# An antibody Fv against a U2A'/phosphoprotein 32 family A domain

The target was a U2A'/phosphoprotein 32 family A C-terminal domain-containing protein from Cucujiformia, possibly just one domain of it: MFFFCFSINKINSLADFQYCKRLEELYIRQNDIRDLNEVVYLQNLSNLKNLWLGENPCSNTEGYRRAVLKALPQLQKLDNIAVTQEELRDAQRNGR

The starting Fv, numbered sequentially along each chain, was: VH: QVQLQESGPGLVAPSQSLSITCTVSGFSDDGSFYNWVRQPPGKGLEWLGMIFYSGITAYNSALKSRLSISKDNSKSQVFLKMNSLHTDDTARYYCAREEDETFGYWGQGTTLTVSS VL: DIVLTQSPASLSASVGETVTITCRASGNGEDATAWYQQKQGKSPQLLVYYNNNLADGVPSRFSGSGSGTQYSLKINSLQPDDFGSYYCQHHYSLPYTFGGGTKLEIK

Modelled complex:
């Protein structure tokens, strides 16, 4: 399974996606993911390039983008915005 | 080994509902996804939908309004329900276990005939 | 949705011949094409996954190939046991879709 689109649903957990080892893209915009720590379920998905997690309660968290990129440095795009090397280095330096 | 067995009503009248049970046996682990596929007599395979371990579902868009997939992990069972049956729904119905994005384990299938 | 157009719909060939079945995708298939064999009255069985990898126990006379929108299954040195139907499947993204099938009959 390389690509999932579940945008505009009531999904409240990312746990299932940890088993999709070849997943490259996950679009889950406008769902009910409340805890930003849910992204840790995705950290071993080494092929995951694109994540759209915006418009979830967890995306209103201060420092949201930095926290996601710290947990998921393999991403090339987050919320349809390309990830830069500068952002990745900044996310690693703050530890959070 | 993992084995799948479908059981269903066999013959159902038009406009009624179908319920098919897929019973899974053997060692079960987290991360197994189950798919439903049907095959009308003499015709090809049609994907109906899938269910994730947690119960998240996805469906064939043409059939979505009539389909419901659910499961009971405590009984190792996956369920397919289809409402408002037509004679075109006459087919053999399979459950299949997905591992690594392919369907390596299939049940033998159960035949549904929709007829007055 | 990726629509798969499979050809030919049916094929007759002699034992020992080489046959090729094709599967055309309506968009880029992303090399996520699988092939299934279905013998008369039986459930489908996986032959090839990720375009060109043989499933366990499948004879090496089967091979898959292709990229982009064009994919193929080749059967070298056709055997009597190869009689049946063959289906391609797209599984890069949902919905999963199947080709219309190819019925292979041995002369």
């Amino acid at each position: 399974m390389f690509f999932f689109c579940f945008s505009i649903n009531k999904i409240n957990s990312l746990a299932d996606f940890q088993y999709c080892k070849r997943l490259e893209e996950l679009y889950i915009r406008q769902n009910d993911i409340r805890d930003l720590n849910e992204v840790v379920y995705l950290q071993n998905l080494s092929n995951l390039k694109n994540l759209w997690l915006g418009e979830n309660p967890c995306s209103n968290t201060e420092g949201y983008r930095r926290a996601v990129l710290k947990a998921l440095p393999q991403l090339q795009k987050l919320d349809n915005i390309a990830v830069t090397q500068e952002e990745l280095r900044d996310a690693q330096r703050n530890g959070r | 080994q993992v084995q799948l067995q479908e059981s269903g009503p066999g013959l159902v009248a038009p406009s009624q509902s179908l319920s098919i049970t897929c019973t899974v046996s053997g060692f079960s682990d987290d991360g197994s996804f189950y798919n439903w596929v049907r095959q009308p007599p003499g015709k090809g395979l049609e994907w109906l939908g899938m269910i994730f371990y947690s119960g998240i579902t996805a469906y064939n868009s043409a059939l979505k309004s009539r389909l419901s997939i659910s499961k009971d992990n405590s009984k190792s069972q996956v369920f397919l329900k289809m409402n408002s049956l037509h004679t075109d729904d006459t087919a053999r119905y399979y459950c299949a276990r997905e591992e690594d994005e392919t369907f390596g384990y299939w049940g033998q299938g159960t035949t549904l005939t929709v007829s007055s | 949705d990726i629509v798969l157009t499979q050809s030919p719909a049916s094929l007759s060939a002699s034992v020992g011949e080489t046959v090729t079945i094709t599967c055309r995708a309506s968009g880029n298939g992303e090399d996520a094409t699988a092939w299934y064999q279905q013998k008369q009255g039986k459930s489908p069985q996986l032959l090839v996954y990720y375009n060109n990898n043989l499933a366990d126990g499948v004879p090496s006379r089967f091979s898959g190939s292709g990229s982009g929108t064009q994919y193929s299954l080749k059967i070298n040195s056709l055997q009597p046991d190869d009689f049946g139907s063959y289906y391609c499947q797209h599984h890069y993204s949902l919905p999963y879709t199947f080709g219309g099938g190819t019925k292979l009959e041995i002369k």

All structures and binding effects here were computed, not measured.

## Light CDR3 and the target's N-terminus

The first variant swapped S to V at light position 93, where the serine lay against target F3. Scoring placed it below the starting design, which remained the template (the best design so far). No reliable pose emerged, but valine's branching close to the backbone may have suited this loop poorly.

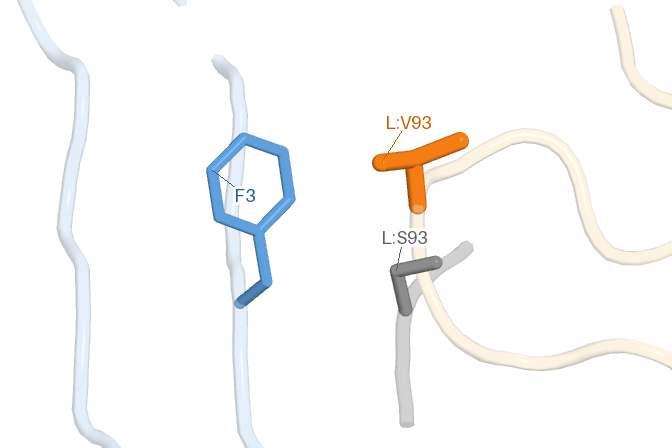
Light S to V at position 93 beside target F3, with the old side chain gray, the new one orange and target residues blue. Each close-up shows one of several predicted models, with close polar atoms joined by dashes; the text counts only contacts that most of the models share.

Next came Y to L at light position 92. The tyrosine packed against target F2 and F3, made backbone hydrogen bonds with both, and hydrogen-bonded to target E25. Incorporating leucine was predicted to reduce affinity, and the binding mode was uncertain. Leucine could in principle keep the backbone bonds, so the missing ring or hydroxyl was the likelier cost.

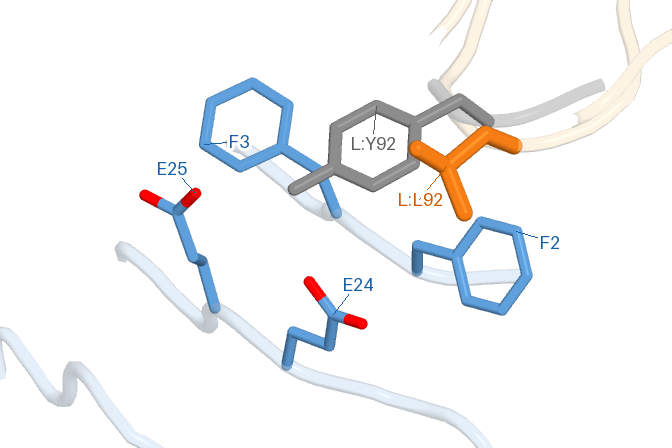
Light Y to L at position 92, overlaid on the template's pose, with target F2, F3, E24 and E25.

## Heavy CDR2 and CDR1

Heavy I56 rested on target I11, and the swap here was I to V at position 56. With valine, the Fv was expected to bind worse. Its placement was unclear, though the shorter side chain plausibly left a hydrophobic gap.

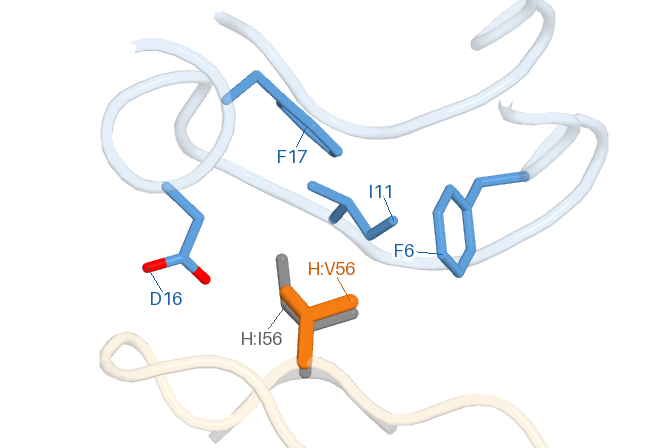
Heavy I to V at position 56, overlaid on the template's pose, with target F6, I11, D16 and F17.

Swapping A to N at heavy position 58 replaced a methyl group that touched target F6. The prediction put this variant below the template, without a dependable pose. A larger, polar amide was probably a poor neighbour for the phenyl ring.

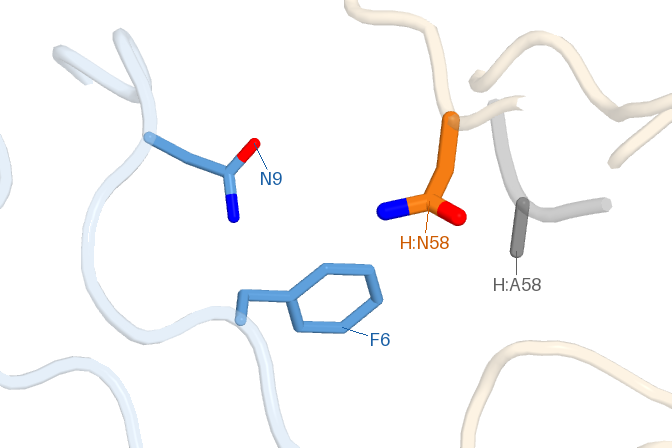
Heavy A to N at position 58, with target F6 and N9.

F to Y at heavy position 52 added a hydroxyl to a ring nestled among target F4, F6, D16 and F17. The swap was predicted to lower affinity, and the complex could not be modelled confidently. In such aromatic surroundings, the hydroxyl may have lacked room or a hydrogen-bond partner.

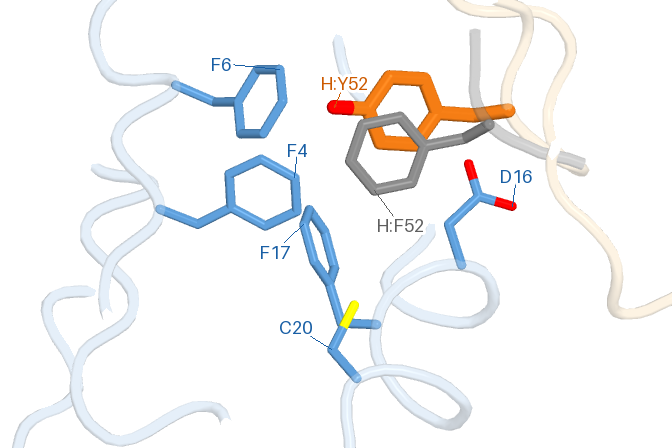
Heavy F to Y at position 52, with target F4, F6, D16, F17 and C20.

Heavy G31 only grazed target Y19, and one variant swapped G to D at position 31. With aspartate, modelled binding was worse and no clear pose formed. A short, charged side chain may have shed water while gaining little from the ring.

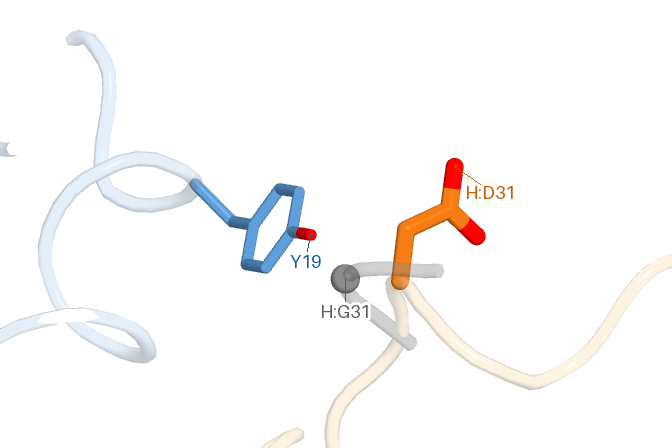
Heavy G to D at position 31, overlaid on the template's pose, with target Y19.

G to N at heavy position 31 put a neutral amide at the same glancing contact with target Y19. It also scored below the template, with an uncertain pose. Charge alone therefore seemed not to explain the aspartate result, and being short and polar was the shared feature.

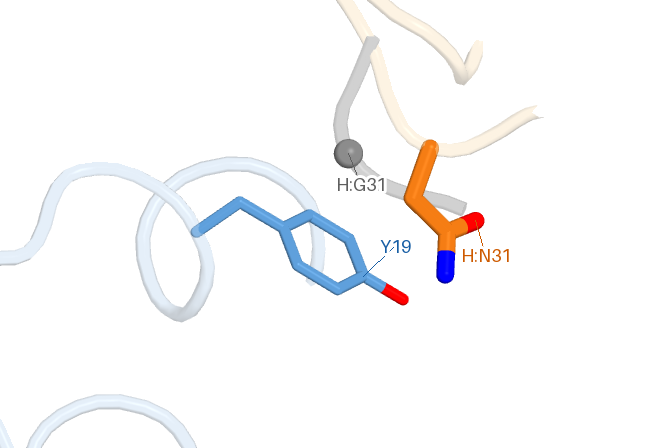
Heavy G to N at position 31, with target Y19.

## Light position 93 and target F3

S to G at light position 93 removed the side chain that touched target F3. Incorporating glycine was predicted to weaken binding, so the starting design was still the template. No trustworthy pose showed why, but lost contact and a floppier loop were both plausible.

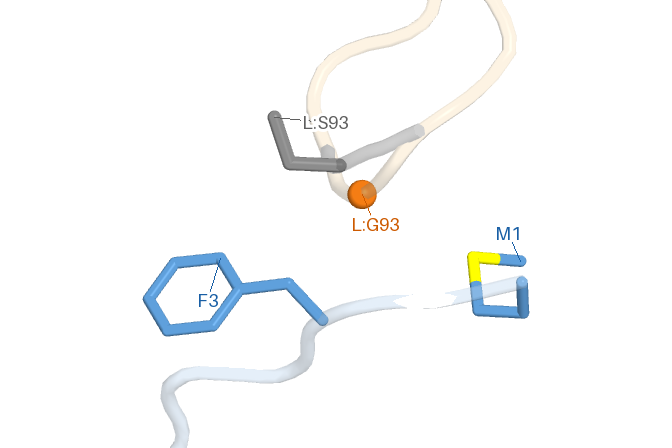
Light S to G at position 93, overlaid on the template's pose, with target M1 and F3.

The same serine beside target F3 was then swapped S to R at position 93. With arginine, the Fv was expected to bind better, and this variant became the template. Light R93 still packed on F3, while heavy E101 lost its packing against target R22. The contacts did not explain the gain, though a long side chain, unbranched near the backbone, might cover F3 in a way valine and glycine could not.

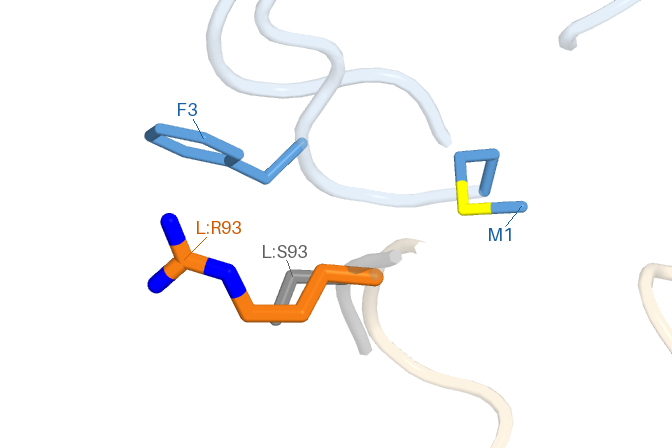
Light S to R at position 93, with target M1 and F3.

## The heavy-chain loops

In this template, heavy I56 contacted target F6 and I11. Swapping I to E at position 56 scored far below the template and gave no credible pose. A carboxylate was probably costly in a greasy patch near target D16. Together with valine, it suggested a need for a full-sized hydrophobic side chain.

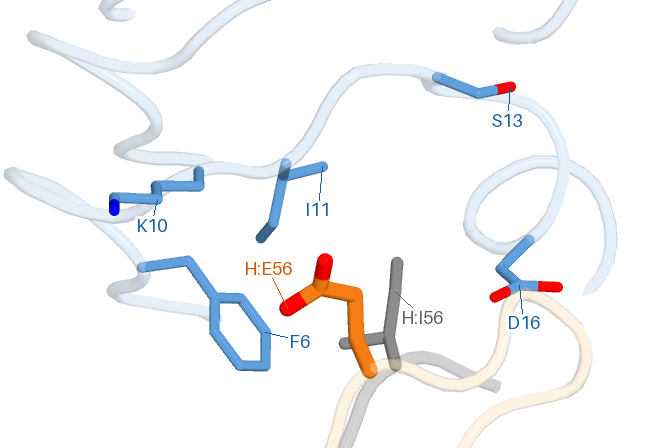
Heavy I to E at position 56, overlaid on the template's pose, with target F6, K10, I11, S13 and D16.

E to P at heavy position 101, in CDR3, replaced a glutamate that lay against target M1 and hydrogen-bonded to its backbone. Proline was predicted to cut affinity sharply, leaving the binding mode unresolved. It could not offer glutamate's side-chain hydrogen bonding and may also have bent the loop.

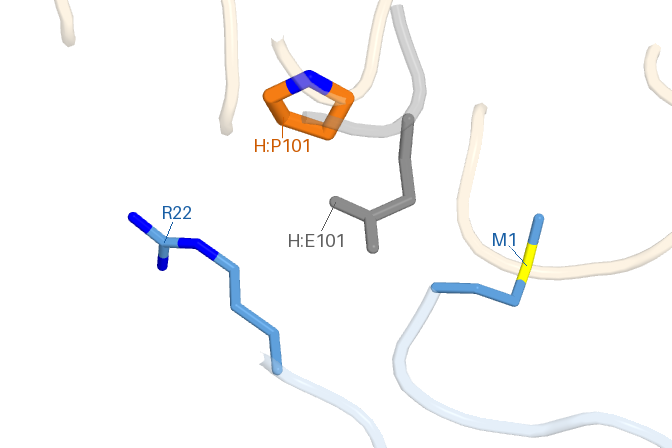
Heavy E to P at position 101, overlaid on the template's pose, with target M1 and R22.

Heavy A58 by now only brushed target F6. With A to P at position 58, the Fv was expected to bind far worse, and no firm pose was found. Such a faint contact hardly accounted for the drop. Proline lacks a backbone NH and may have distorted the strand supporting CDR2.

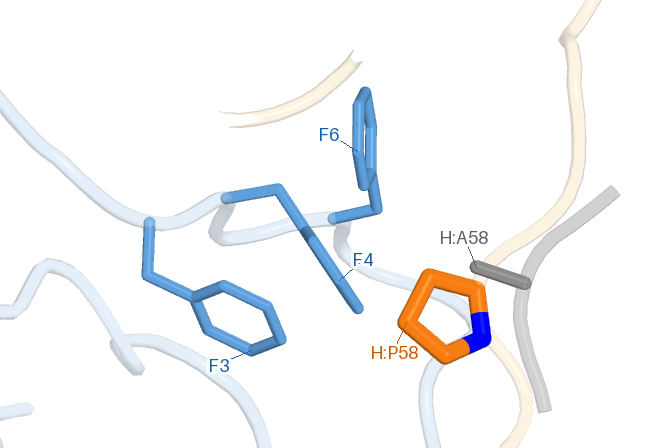
Heavy A to P at position 58, with target F3, F4 and F6.

Another variant swapped G to R at heavy position 31, which still made only marginal contact with target Y19. Scoring placed it about level with the template, and it was not carried forward. The arginine did pack against Y19, so glycine was evidently not essential. Unlike aspartate or asparagine, it could perhaps offset its cost by reaching along the ring.

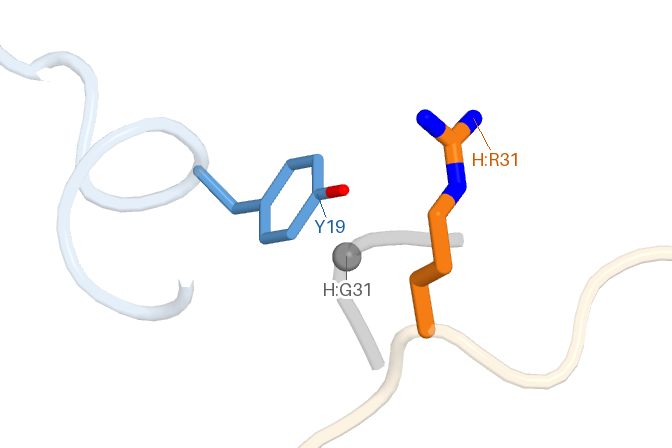
Heavy G to R at position 31, with target Y19.

F to Y at heavy position 52 was also tried alongside light R93, where the phenylalanine touched target F4, F6 and D16. Here the hydroxyl was predicted to reduce affinity greatly, again without a convincing pose. The same direction in both backgrounds suggested that this site disliked added polarity or bulk.

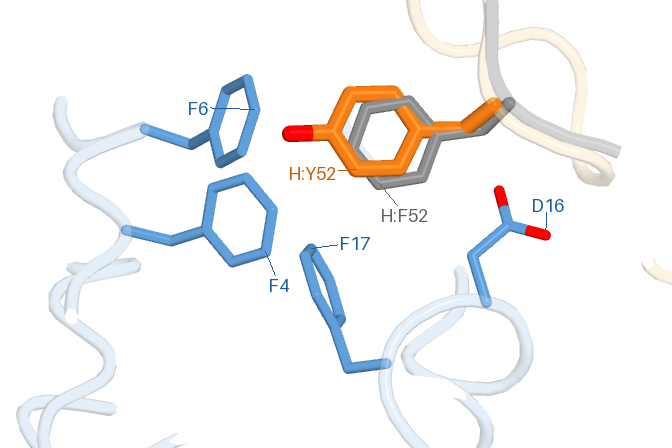
Heavy F to Y at position 52, overlaid on the template's pose, with target F4, F6, D16 and F17.

F to R at heavy position 52 exchanged that ring, set against target F4, F6 and D16, for a flexible cation. With this swap, computed binding was far worse and the pose doubtful. Any attraction to D16 apparently failed to repay the loss of aromatic packing.

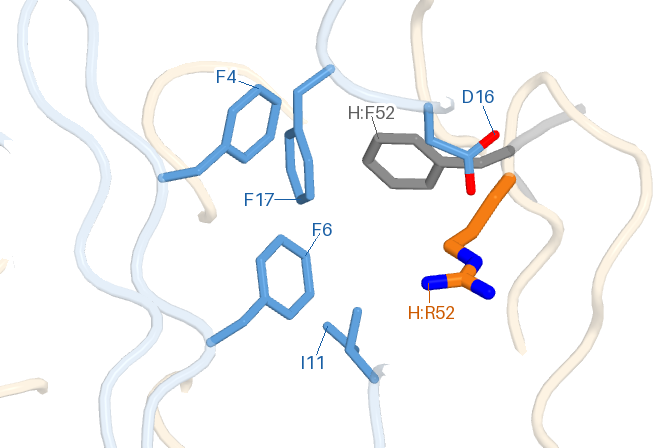
Heavy F to R at position 52, with target F4, F6, I11, D16 and F17.

Heavy S54 hydrogen-bonded to target D16 through both backbone and side chain. Swapping S to H at position 54 scored far above the template, so this variant, which retained light R93, took over. The histidine kept the backbone bond, packed against target A15, D16 and Y19, and hydrogen-bonded to Y19. Nearby, heavy F33 and Y53 gained packing on Y19, and Y53 added a backbone hydrogen bond to D16. A ring able to both pack and hydrogen-bond probably seated these loops more snugly on the target's helix.

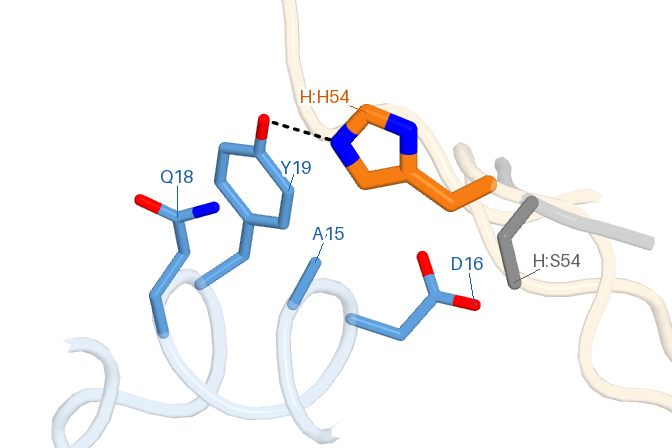
Heavy S to H at position 54, with target A15, D16, Q18 and Y19.

F to D at heavy position 33 replaced a ring that now leaned on target Y19 and C20. Incorporating aspartate was predicted to weaken binding severely, and no stable placement emerged. The swap likely stripped away nonpolar contact and left a charge in its place.

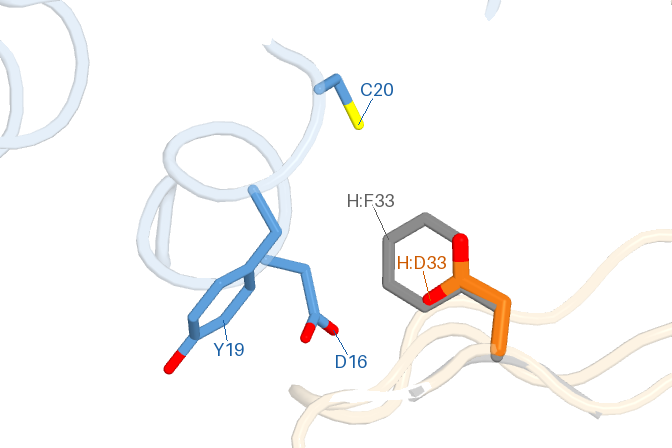
Heavy F to D at position 33, overlaid on the template's pose, with target D16, Y19 and C20.

## Light CDR1

E to R at light position 30 reversed the charge of a residue with no consistent target contact. With arginine, the Fv was expected to bind better, and the swap was kept. Light R30 packed against target F2 and formed a salt bridge with target E24, although light Y92 lost its packing on target F3. A cation probably suited the acidic E24 and E25 patch better than glutamate had.

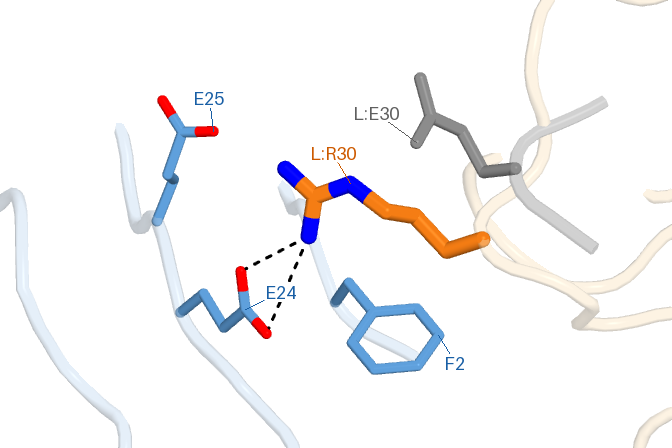
Light E to R at position 30, with target F2, E24 and E25.

## The whole interface

The best design combined light R93, heavy H54 and light R30. It had a confidently modelled interface and was predicted to bind far better than the start: VH: QVQLQESGPGLVAPSQSLSITCTVSGFSDDGSFYNWVRQPPGKGLEWLGMIFYHGITAYNSALKSRLSISKDNSKSQVFLKMNSLHTDDTARYYCAREEDETFGYWGQGTTLTVSS VL: DIVLTQSPASLSASVGETVTITCRASGNGRDATAWYQQKQGKSPQLLVYYNNNLADGVPSRFSGSGSGTQYSLKINSLQPDDFGSYYCQHHYRLPYTFGGGTKLEIK

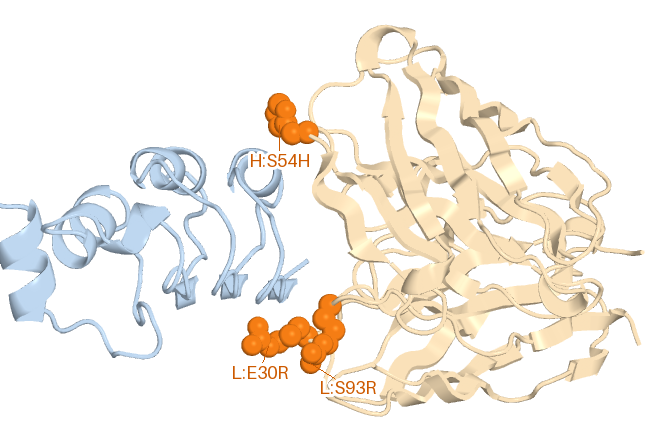
The final complex, with the target pale blue, the binder pale orange and the side chains that differ from the start as orange spheres.

The predictions favored covering the target's nonpolar N-terminal stretch with rings and long side chains. That meant tyrosine at light 92 against target F2, arginine at light 93 against F3, and phenylalanine at heavy 52 among F4, F6 and F17. Beside these, isoleucine suited heavy 56 and a small alanine suited heavy 58. Light A32, Y50, L94 and Y96 also contacted this stretch but were never varied.

On the target's helix, the models favored histidine at heavy 54 and phenylalanine at heavy 33 around Y19, with heavy CDR2 backbone bonds to D16. Charges fitted where they had partners: light R30 with target E24, and heavy D100 and E101 with target R22.

The predictions argued against a hydroxyl or charge at heavy 52, acids at heavy 33 and 56, and proline at heavy 58 and 101. They also disfavored short polar residues at heavy 31 and 58, smaller side chains at heavy 56 and light 92, and valine or glycine at light 93.